The starting design was a 74-residue minibinder that laid three helices against phosphoheptose isomerase from Pseudomonadota. Every structure and binding outcome here was computed, not measured.

Target sequence: MDSFDITADFFHQQIAQISLSADSVAGMAEAAAPVIAGAMMAERRVYSIGTGVDAHIARTFCHAIREGLGAERPSLPITPLTSDAADPIDAAAHWIAREIRTLGQPGDVAVVWGSNLTASGVDSLHSALTQREVTAFWIGATSPSHSLPFSDANPSVRLGLCTMTAVAMARIVESVLFDH

Starting design: SLTKDDALDRIERFLRRLFRSWSYDDYDFDYFKEFLKNSNMYKFFKRYFGELGVDLSDEDLDDLDFDDFDFDDD

Computed backbone of the complex, before any changes:
């Protein structure tokens, strides 16, 4: 199989999953964006959480919220809680859970980019978020909180879906606050 | 319970934070006010505080005091 065939197969899989996921991504963005904007209004913190490769998605979301992706508008408050550590990924999740226990307050909101989390990492983060009463939206993983796990996608396709979801959610937050 | 004055005070604080983050050399307070007028923000404030039991009108929001946003407005 040559590089063209590898690329074509990946894009075919990605396109299929985008088509299957479009409504659920729109639903997640519609649910999360007003809650995120409300936290900002209430002087609560918004966290973007990710470990390993998901740390980059979390920071992309932070940049999109703070600076926008081409829109001229005020910067919006958001805090990354990230660790680039990929080995072991559970230790990174436990470290972030400790930060949530330190920083989290009722009315804070978190978006968790969890495509590479283990079940233990999910449990650790969920426990900390719940203990501190931080409202959470999960992308790329399943938790008892509001989740969009992309379970039918393989890992590389799921990463692409999570990245696109970060862009989509940031645009809907902008629309809630700023667009006509 | 939350009063109308409390809601307007919270809105003023939120808008002050936004203005601080938006102070470009080419923009002044009048431009910021025009941006707000053309945005969804009044609709967002009415919805947010309406769910908290405060009924805000456009007149209430038009009465917001922006005087302390721009201390170098001379």
């Amino acid at each position: 199989m040559d590089s063209f065939d590898i690329t074509a197969d990946f894009f075919h899989q990605q396109i299929a999953q985008i088509s299957l996921s479009a409504d659920s991504v729109a639903g997640m963005a519609e649910a999360a964006a007003p809650v995120i904007a409300g936290a900002m209004m209430a002087e609560r913190r918004v966290y973007s959480i990710g470990t390993g490769v998901d740390a980059h998605i979390a920071r992309t979301f932070c940049h999109a919220i703070r600076e926008g992706l081409g829109a001229e508008r005020p910067s919006l408050p958001i805090t990354p809680l990230t660790s680039d550590a990929a080995d072991p990924i559970d230790a990174a999740a436990h470290w972030i859970a400790r930060e949530i226990r330190t920083l989290g307050q009722p009315g804070d909101v978190a978006v968790v980019w969890g495509s590479n989390l283990t079940a233990s990492g999910v449990d650790s983060l969920h426990s900390a978020l719940t203990q501190r009463e931080v409202t959470a939206f999960w992308i790329g993983a399943t938790s008892p909180s509001h989740s969009l796990p992309f379970s039918d996608a393989n890992p590389s396709v799921r990463l692409g879906l999570c990245t696109m979801t970060a862009v989509a959610m940031a645009r809907i937050v902008e629309s809630v606050l700023f667009d006509h | 319970s939350l009063t109308k004055d409390d809601a307007l005070d919270r809105i003023e604080r939120f808008l002050r934070r936004l203005f601080r983050s938006w102070s470009y050399d080419d923009y002044d307070f009048d431009y910021f006010k025009e941006f707000l007028k053309n945005s969804n923000m009044y609709k967002f404030f009415k919805r947010y505080f309406g769910e908290l039991g405060v009924d805000l009108s456009d007149e209430d929001l038009d009465d917001l005091d922006f005087d302390d946003f721009d201390f170098d407005d001379d």

The binder covered a hydrophobic patch formed by the target's Met40, Met41, Pro74, Leu177 and Phe178. At the rim, arginines from its first helix paired with the target's Glu43, while the start of its third helix hydrogen-bonded to the target's C-terminal backbone.

## Round 1: I11R + F35L + S39D

The binder's Ile11 grazed target Met41, its Phe35 lay against target Arg73, Pro74 and Phe178, and its Ser39 also met Phe178. Edited at all three, it was predicted to bind far less strongly. No reliable pose emerged. Adding charges beside hydrophobic surface and shrinking an aromatic could each have contributed.

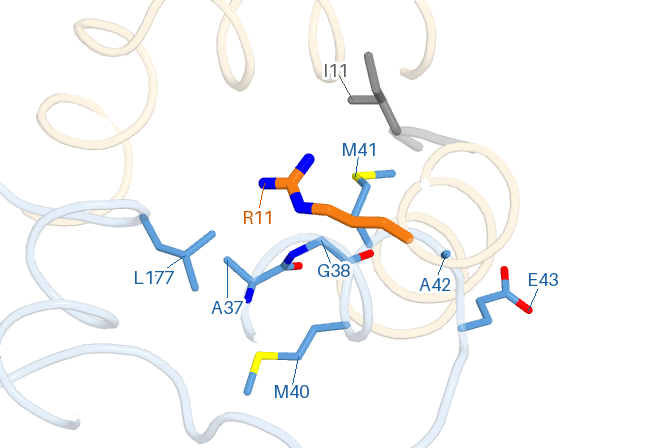
I11R laid onto the earlier pose, with the old side chain gray, the new one orange and target residues, including Met41, blue. The close-ups each come from a single predicted structure, whose polar contacts are dashed; the text follows the consensus of the predictions, so the two can differ.

## Round 2: S21E + F35W + F45W

The binder's Ser21 hydrogen-bonded to the backbone of target Ser75, its Phe35 covered target Pro74 and Phe178, and its Phe45 touched target Met41. Predicted engagement waned sharply, and the binder could not be placed with confidence. All three replacements were larger, so crowding was plausible.

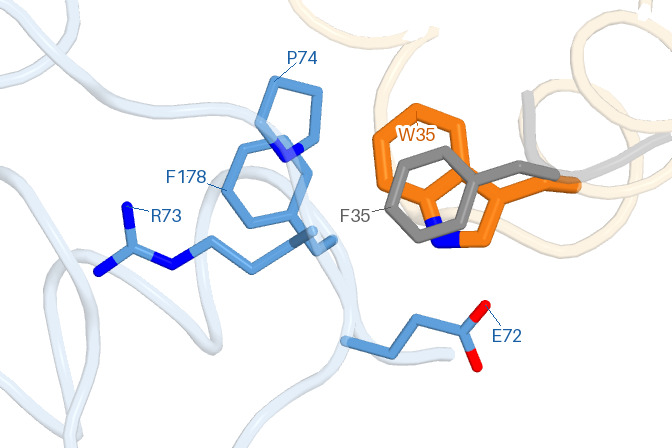
F35W beside the target's Arg73, Pro74 and Phe178.

## Round 3: R10A + N40M

The binder's Arg10 only brushed target Met41, whereas its Asn40 hydrogen-bonded along the backbone of target Ser175, Phe178 and Asp179. The variant was expected to bind about as before and was not kept. Its Ala10 still brushed Met41, but the new methionine hardly reached the target, and the next binder residue lost its backbone bond to target Leu177. That polar network was apparently dispensable, unless the alanine compensated.

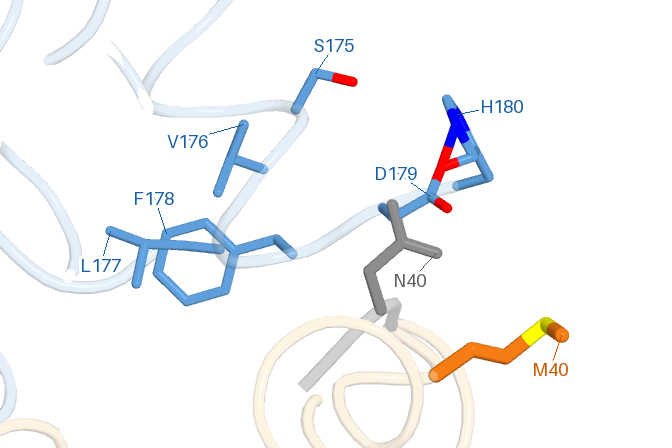
N40M along the target's Ser175 to His180.

## Round 4: F14L

The binder's Phe14 sat among the target's Met40, Met41 and Leu177. With leucine there, predicted binding was far weaker, and no dependable pose remained. Since leucine is also hydrophobic, the site probably needed the size or flat face of the ring.

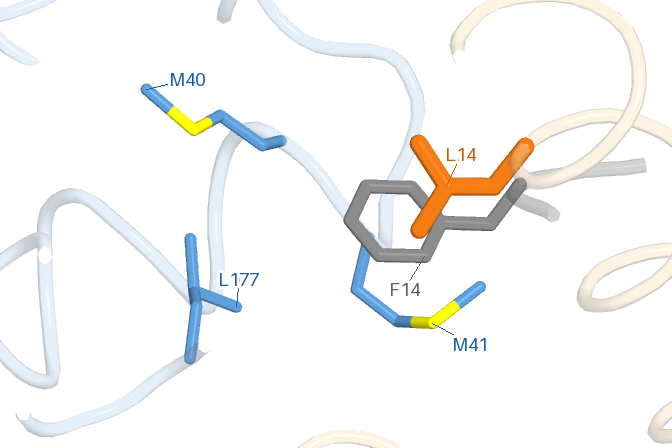
F14L among the target's Met40, Met41 and Leu177.

## Round 5: R13Y + L18Y + F49Q

The binder's Arg13 formed a salt bridge with target Glu43, its Leu18 rested on target Pro74, and its Phe49 on target Met41. Modelled engagement fell steeply, leaving the placement uncertain. The lost charge, the added bulk and the polar glutamine were all candidate causes.

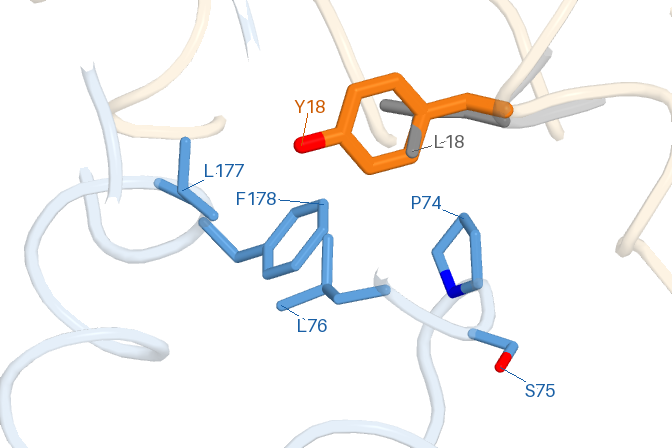
L18Y near the target's Pro74, Ser75 and Phe178.

## Round 6: Y48L

Tyr48, in the binder's third helix, lay over the target's Gly38 and Met41. The leucine variant was expected to bind much less avidly and had no convincing pose. Glycine leaves a shallow hollow on a helix, which a flat ring likely covered better than a shorter, branched side chain.

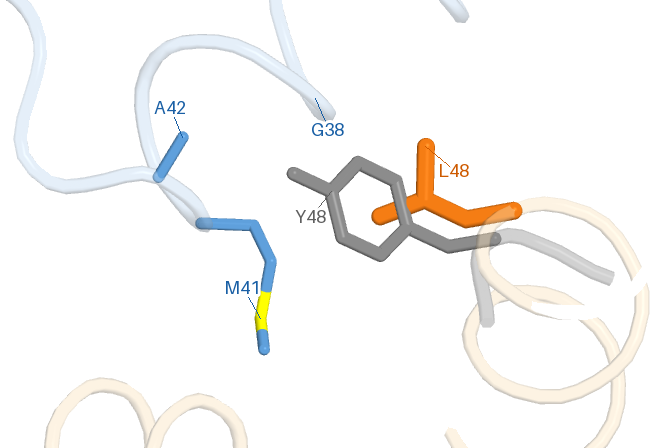
Y48L over the target's Gly38, Met41 and Ala42.

## Round 7: R10M + R17Y + L52R

The binder's Arg10 skimmed target Met41, and its Leu52 had no steady partner. Its Arg17 paired with target Glu43 and hydrogen-bonded to the backbone of target Met40. So edited, the binder was predicted to bind more strongly, and it became the baseline. Its Met10 now packed against target Ala42 and its Tyr17 against target Pro77, while Arg52 stayed off the interface. Wider nonpolar coverage may have outweighed the lost salt bridge, though no mutation could be credited alone.

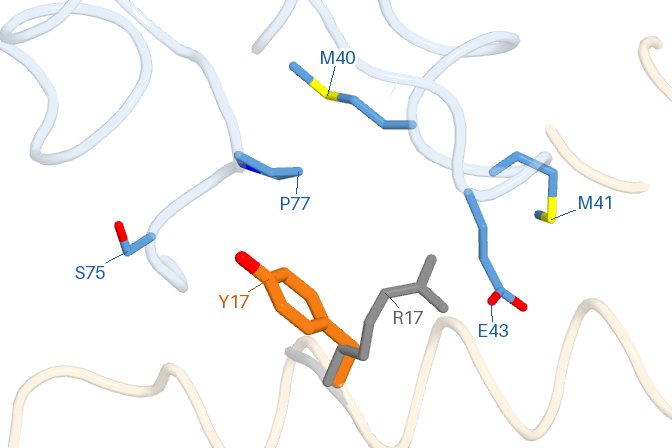
R17Y with the target's Met40, Glu43 and Pro77.

## Round 8: M41L + F69L

The binder's own Met41 touched target Leu177 and Phe178 and shared a backbone hydrogen bond with Leu177. Its Phe69, in the tail, made no lasting contact. Predicted engagement persisted essentially unchanged, so the baseline stood. The binder's Leu41 reproduced the methionine's contacts, as suits a conservative swap, and its Leu69 remained unengaged. Its Leu18 also reached target Phe178, and its Asn40 the backbone of Leu177, without evident benefit.

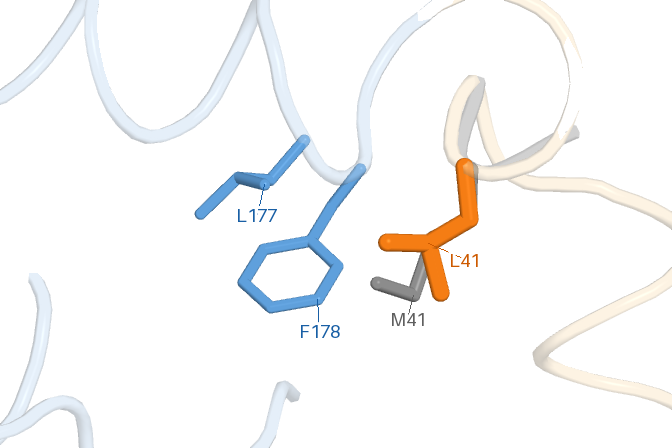
M41L against the target's Leu177 and Phe178.

## Round 9: Y17F + F32S + N40D

The binder's Tyr17 lay on target Pro77, its Phe32 just reached target Pro74, and its Asn40 bonded to the backbone of target Ser175 and touched Asp179. This variant was expected to bind less avidly. Its Phe17 kept Pro77, Ser32 made no stable contact, and Asp40 offered only a backbone bond to Asp179. Binder Ser39 and Met41 also lost packing. Aspartate cannot donate asparagine's side-chain hydrogen bond and may have been repelled by target Asp179, though losing Phe32 could also have loosened the binder's fold.

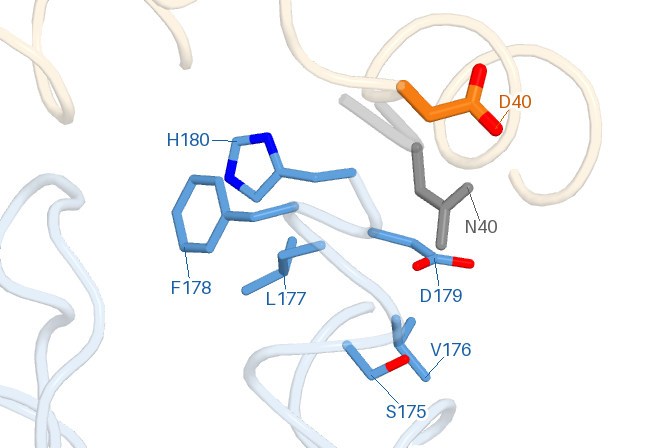
N40D near the target's Ser175 and Asp179.

## Round 10: L18R

The binder's Leu18 packed against the target's Pro74. With arginine there, the binder was predicted to bind far less strongly, and its pose became unreliable. A long, charged side chain was probably costly to bury against this nonpolar surface.

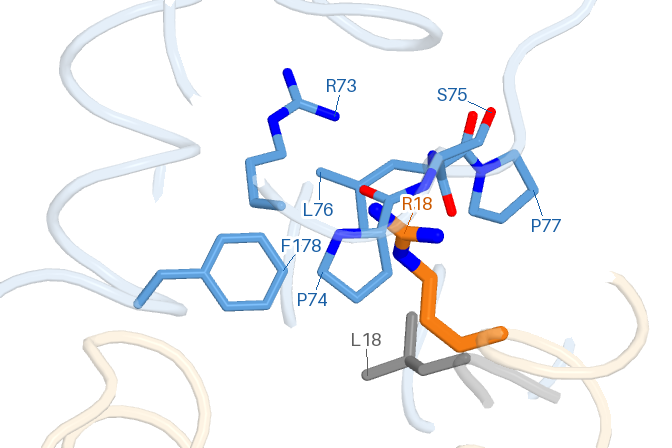
L18R laid onto the earlier pose, near the target's Pro74 and Phe178.

## Round 11: F14I + Y24R + F35E

The binder's Phe14 contacted target Met40, Met41 and Leu177, its Tyr24 glanced off target Glu72, and its Phe35 covered target Arg73, Pro74 and Phe178. Computed engagement dropped sharply, with no trustworthy pose. Losing the ring at position 14 might have sufficed, as in round 4, but the other mutations clouded the attribution.

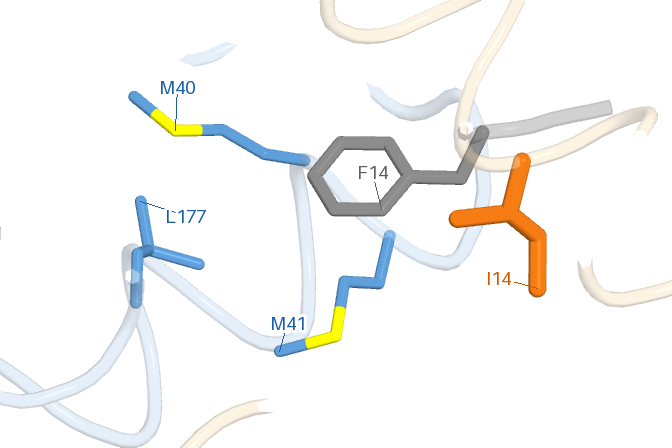
F14I beside the target's Met40, Met41 and Leu177.

## Round 12: M41L + F66W

The binder's Met41 again started against target Leu177 and Phe178, while its Phe66 had no regular contact. This pair was expected to bind more avidly and became the baseline. The binder's Leu41 held Leu177 but released Phe178, which its Leu18 and Leu36 now touched. Its Ser21 gained a backbone-to-backbone bond with target Ser75, and its Phe35 left target Pro74. Trp66 stayed off the interface, and M41L had brought no gain in round 8, so the contacts did not clearly explain the improvement.

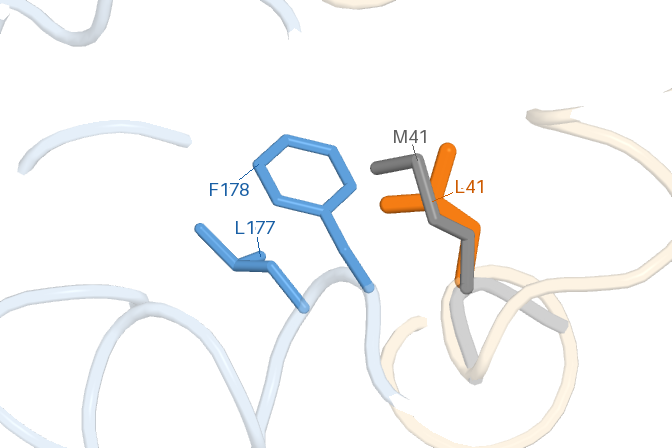
M41L next to the target's Leu177 and Phe178.

## Round 13: M10K + S21F + S39N

The binder's Met10, Ser21 and Ser39 touched the target's Ala42, Ser75 and Phe178, respectively. Mutated at all three, it was predicted to bind much less strongly. Its Lys10 left Ala42 and only grazed target Met41. Its Phe21 and Asn39 kept their partners, but the backbone bond to Ser75 disappeared. Binder Leu36 lost Phe178 and Asn40 lost its bonds to target Asp179, despite new packing by binder Phe35 and Arg47. Larger side chains at the serine positions may have shifted the fit.

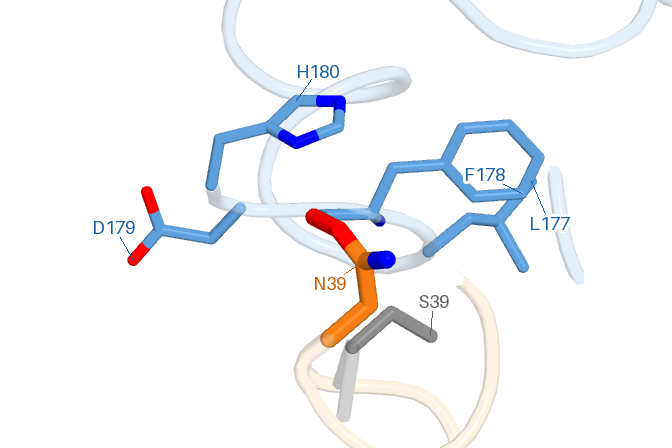
S39N by the target's Phe178 and Asp179.

## Round 14: F35E

The binder's Phe35 now rested on the target's Arg73 and Phe178. Predicted engagement waned with glutamate in its place. Glu35 made no steady contact, not even a salt bridge to Arg73. Binder Met10 and Ser21 also lost their partners, although its Phe19 found target Pro74 and its Asn40 gained backbone bonds. The position seemed to reward nonpolar packing over complementary charge.

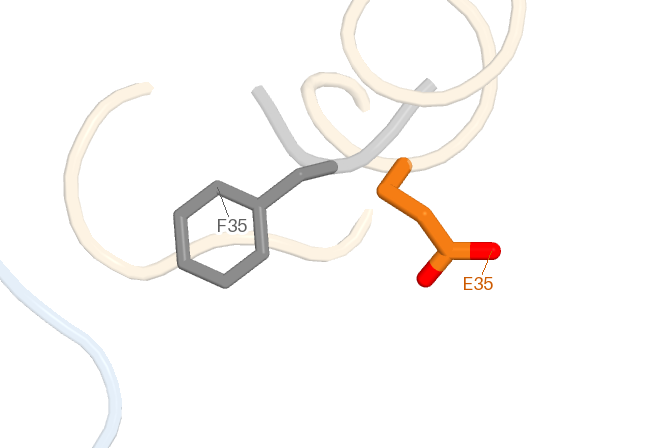
F35E with the old binder laid onto the new pose, and no target residue near enough to draw.

## Round 15: M10G + L18V + F44E

The binder's Met10 touched target Ala42, its Leu18 met target Pro74 and Phe178, and its Phe44 nestled among target Ala37, Met41, Val176 and Leu177. The variant was expected to bind far less avidly and yielded no credible pose. Burying glutamate in that hydrophobic pocket was a likely penalty, but glycine and valine also removed packing and favor helices less.

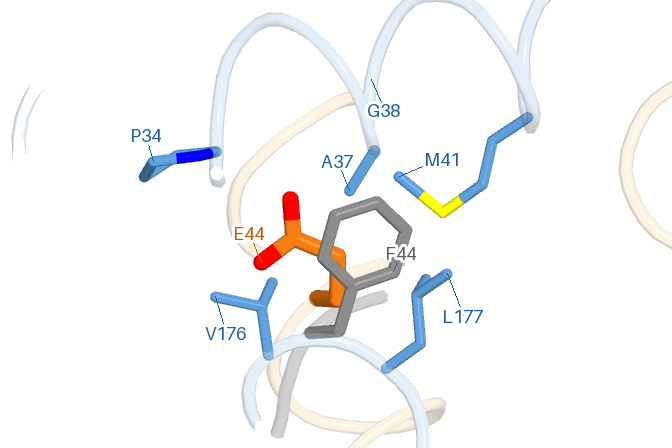
F44E among the target's Ala37, Met41, Val176 and Leu177.

## Round 16: N38G

Asn38, at the end of the binder's second helix, hydrogen-bonded through its backbone to target His180. With glycine there, the binder was predicted to bind more strongly, and the mutation joined the baseline. Gly38 hardly touched His180, but binder Phe35 now packed on it and bonded to it through its own backbone. Binder Ser39 gained a bond to the backbone of target Leu177, while Asn40 lost one to Asp179. Glycine's small size and flexibility probably let the turn settle around the target's C-terminus.

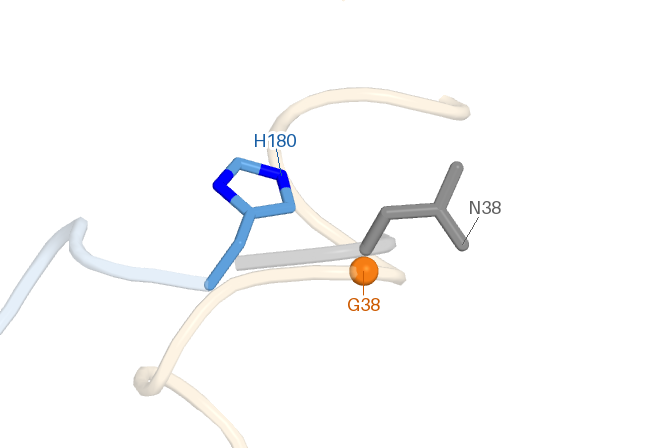
N38G beside the target's His180.

## Round 17: L41R

The binder's Leu41 packed on target Leu177 and shared a backbone hydrogen bond with it. Modelled engagement of the arginine variant fell steeply. Arg41 still touched Leu177 and bonded to its backbone, but the backbone-to-backbone bond was gone. So were the bonds from binder Phe35 to target His180 and from binder Ser39 to Leu177, although others formed elsewhere. A charge probably fitted poorly where methionine and leucine had both been accommodated.

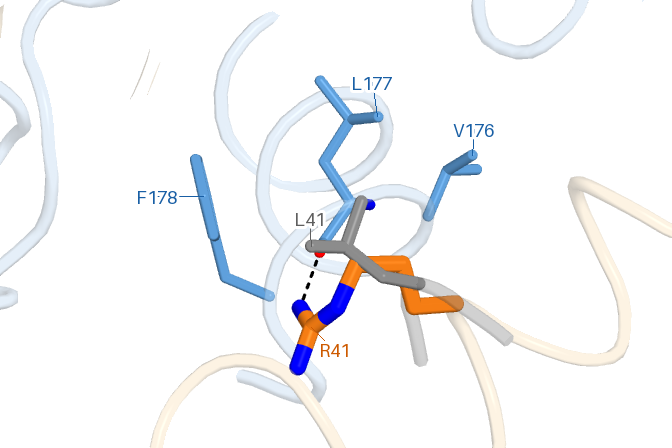
L41R near the target's Val176, Leu177 and Phe178.

## What the target wants

The best design came from round 16 and carried R10M + R17Y + N38G + M41L + L52R + F66W. It had a confidently modelled interface and was predicted to bind far better than the start.

Final design: SLTKDDALDMIERFLRYLFRSWSYDDYDFDYFKEFLKGSNLYKFFKRYFGERGVDLSDEDLDDLDWDDFDFDDD

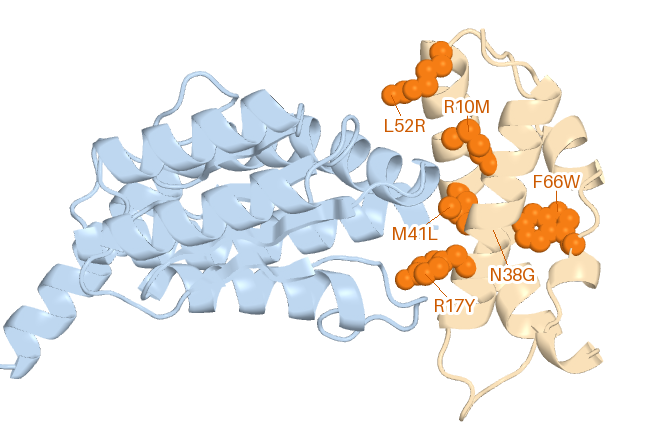
The final complex, with the target pale blue, the binder pale orange and side chains that differ from the start as orange spheres.

The predictions favored broad hydrophobic coverage of the target's Met41, Pro74, Leu177 and Phe178. Single mutations supported aromatic rings at binder positions 14, 35 and 48, and nonpolar side chains such as leucine at 18 and 41. The binder's Phe44, Phe45 and Phe49 completed the cover over target Met41, though they were never changed alone.

At the rim, the predictions favored binder Met10 and Tyr17, introduced together, against target Ala42 and Pro77, with binder Arg13 still paired to target Glu43. They also favored glycine at binder position 38 beside target His180 and, less certainly, small serines at 21 and 39. The binder's Arg52 and Trp66 had no demonstrated role at the interface.

The changes to avoid, by these predictions, were charges within the hydrophobic patch, even near an oppositely charged target residue, and smaller aliphatic side chains in place of the binder's rings at 14 and 48.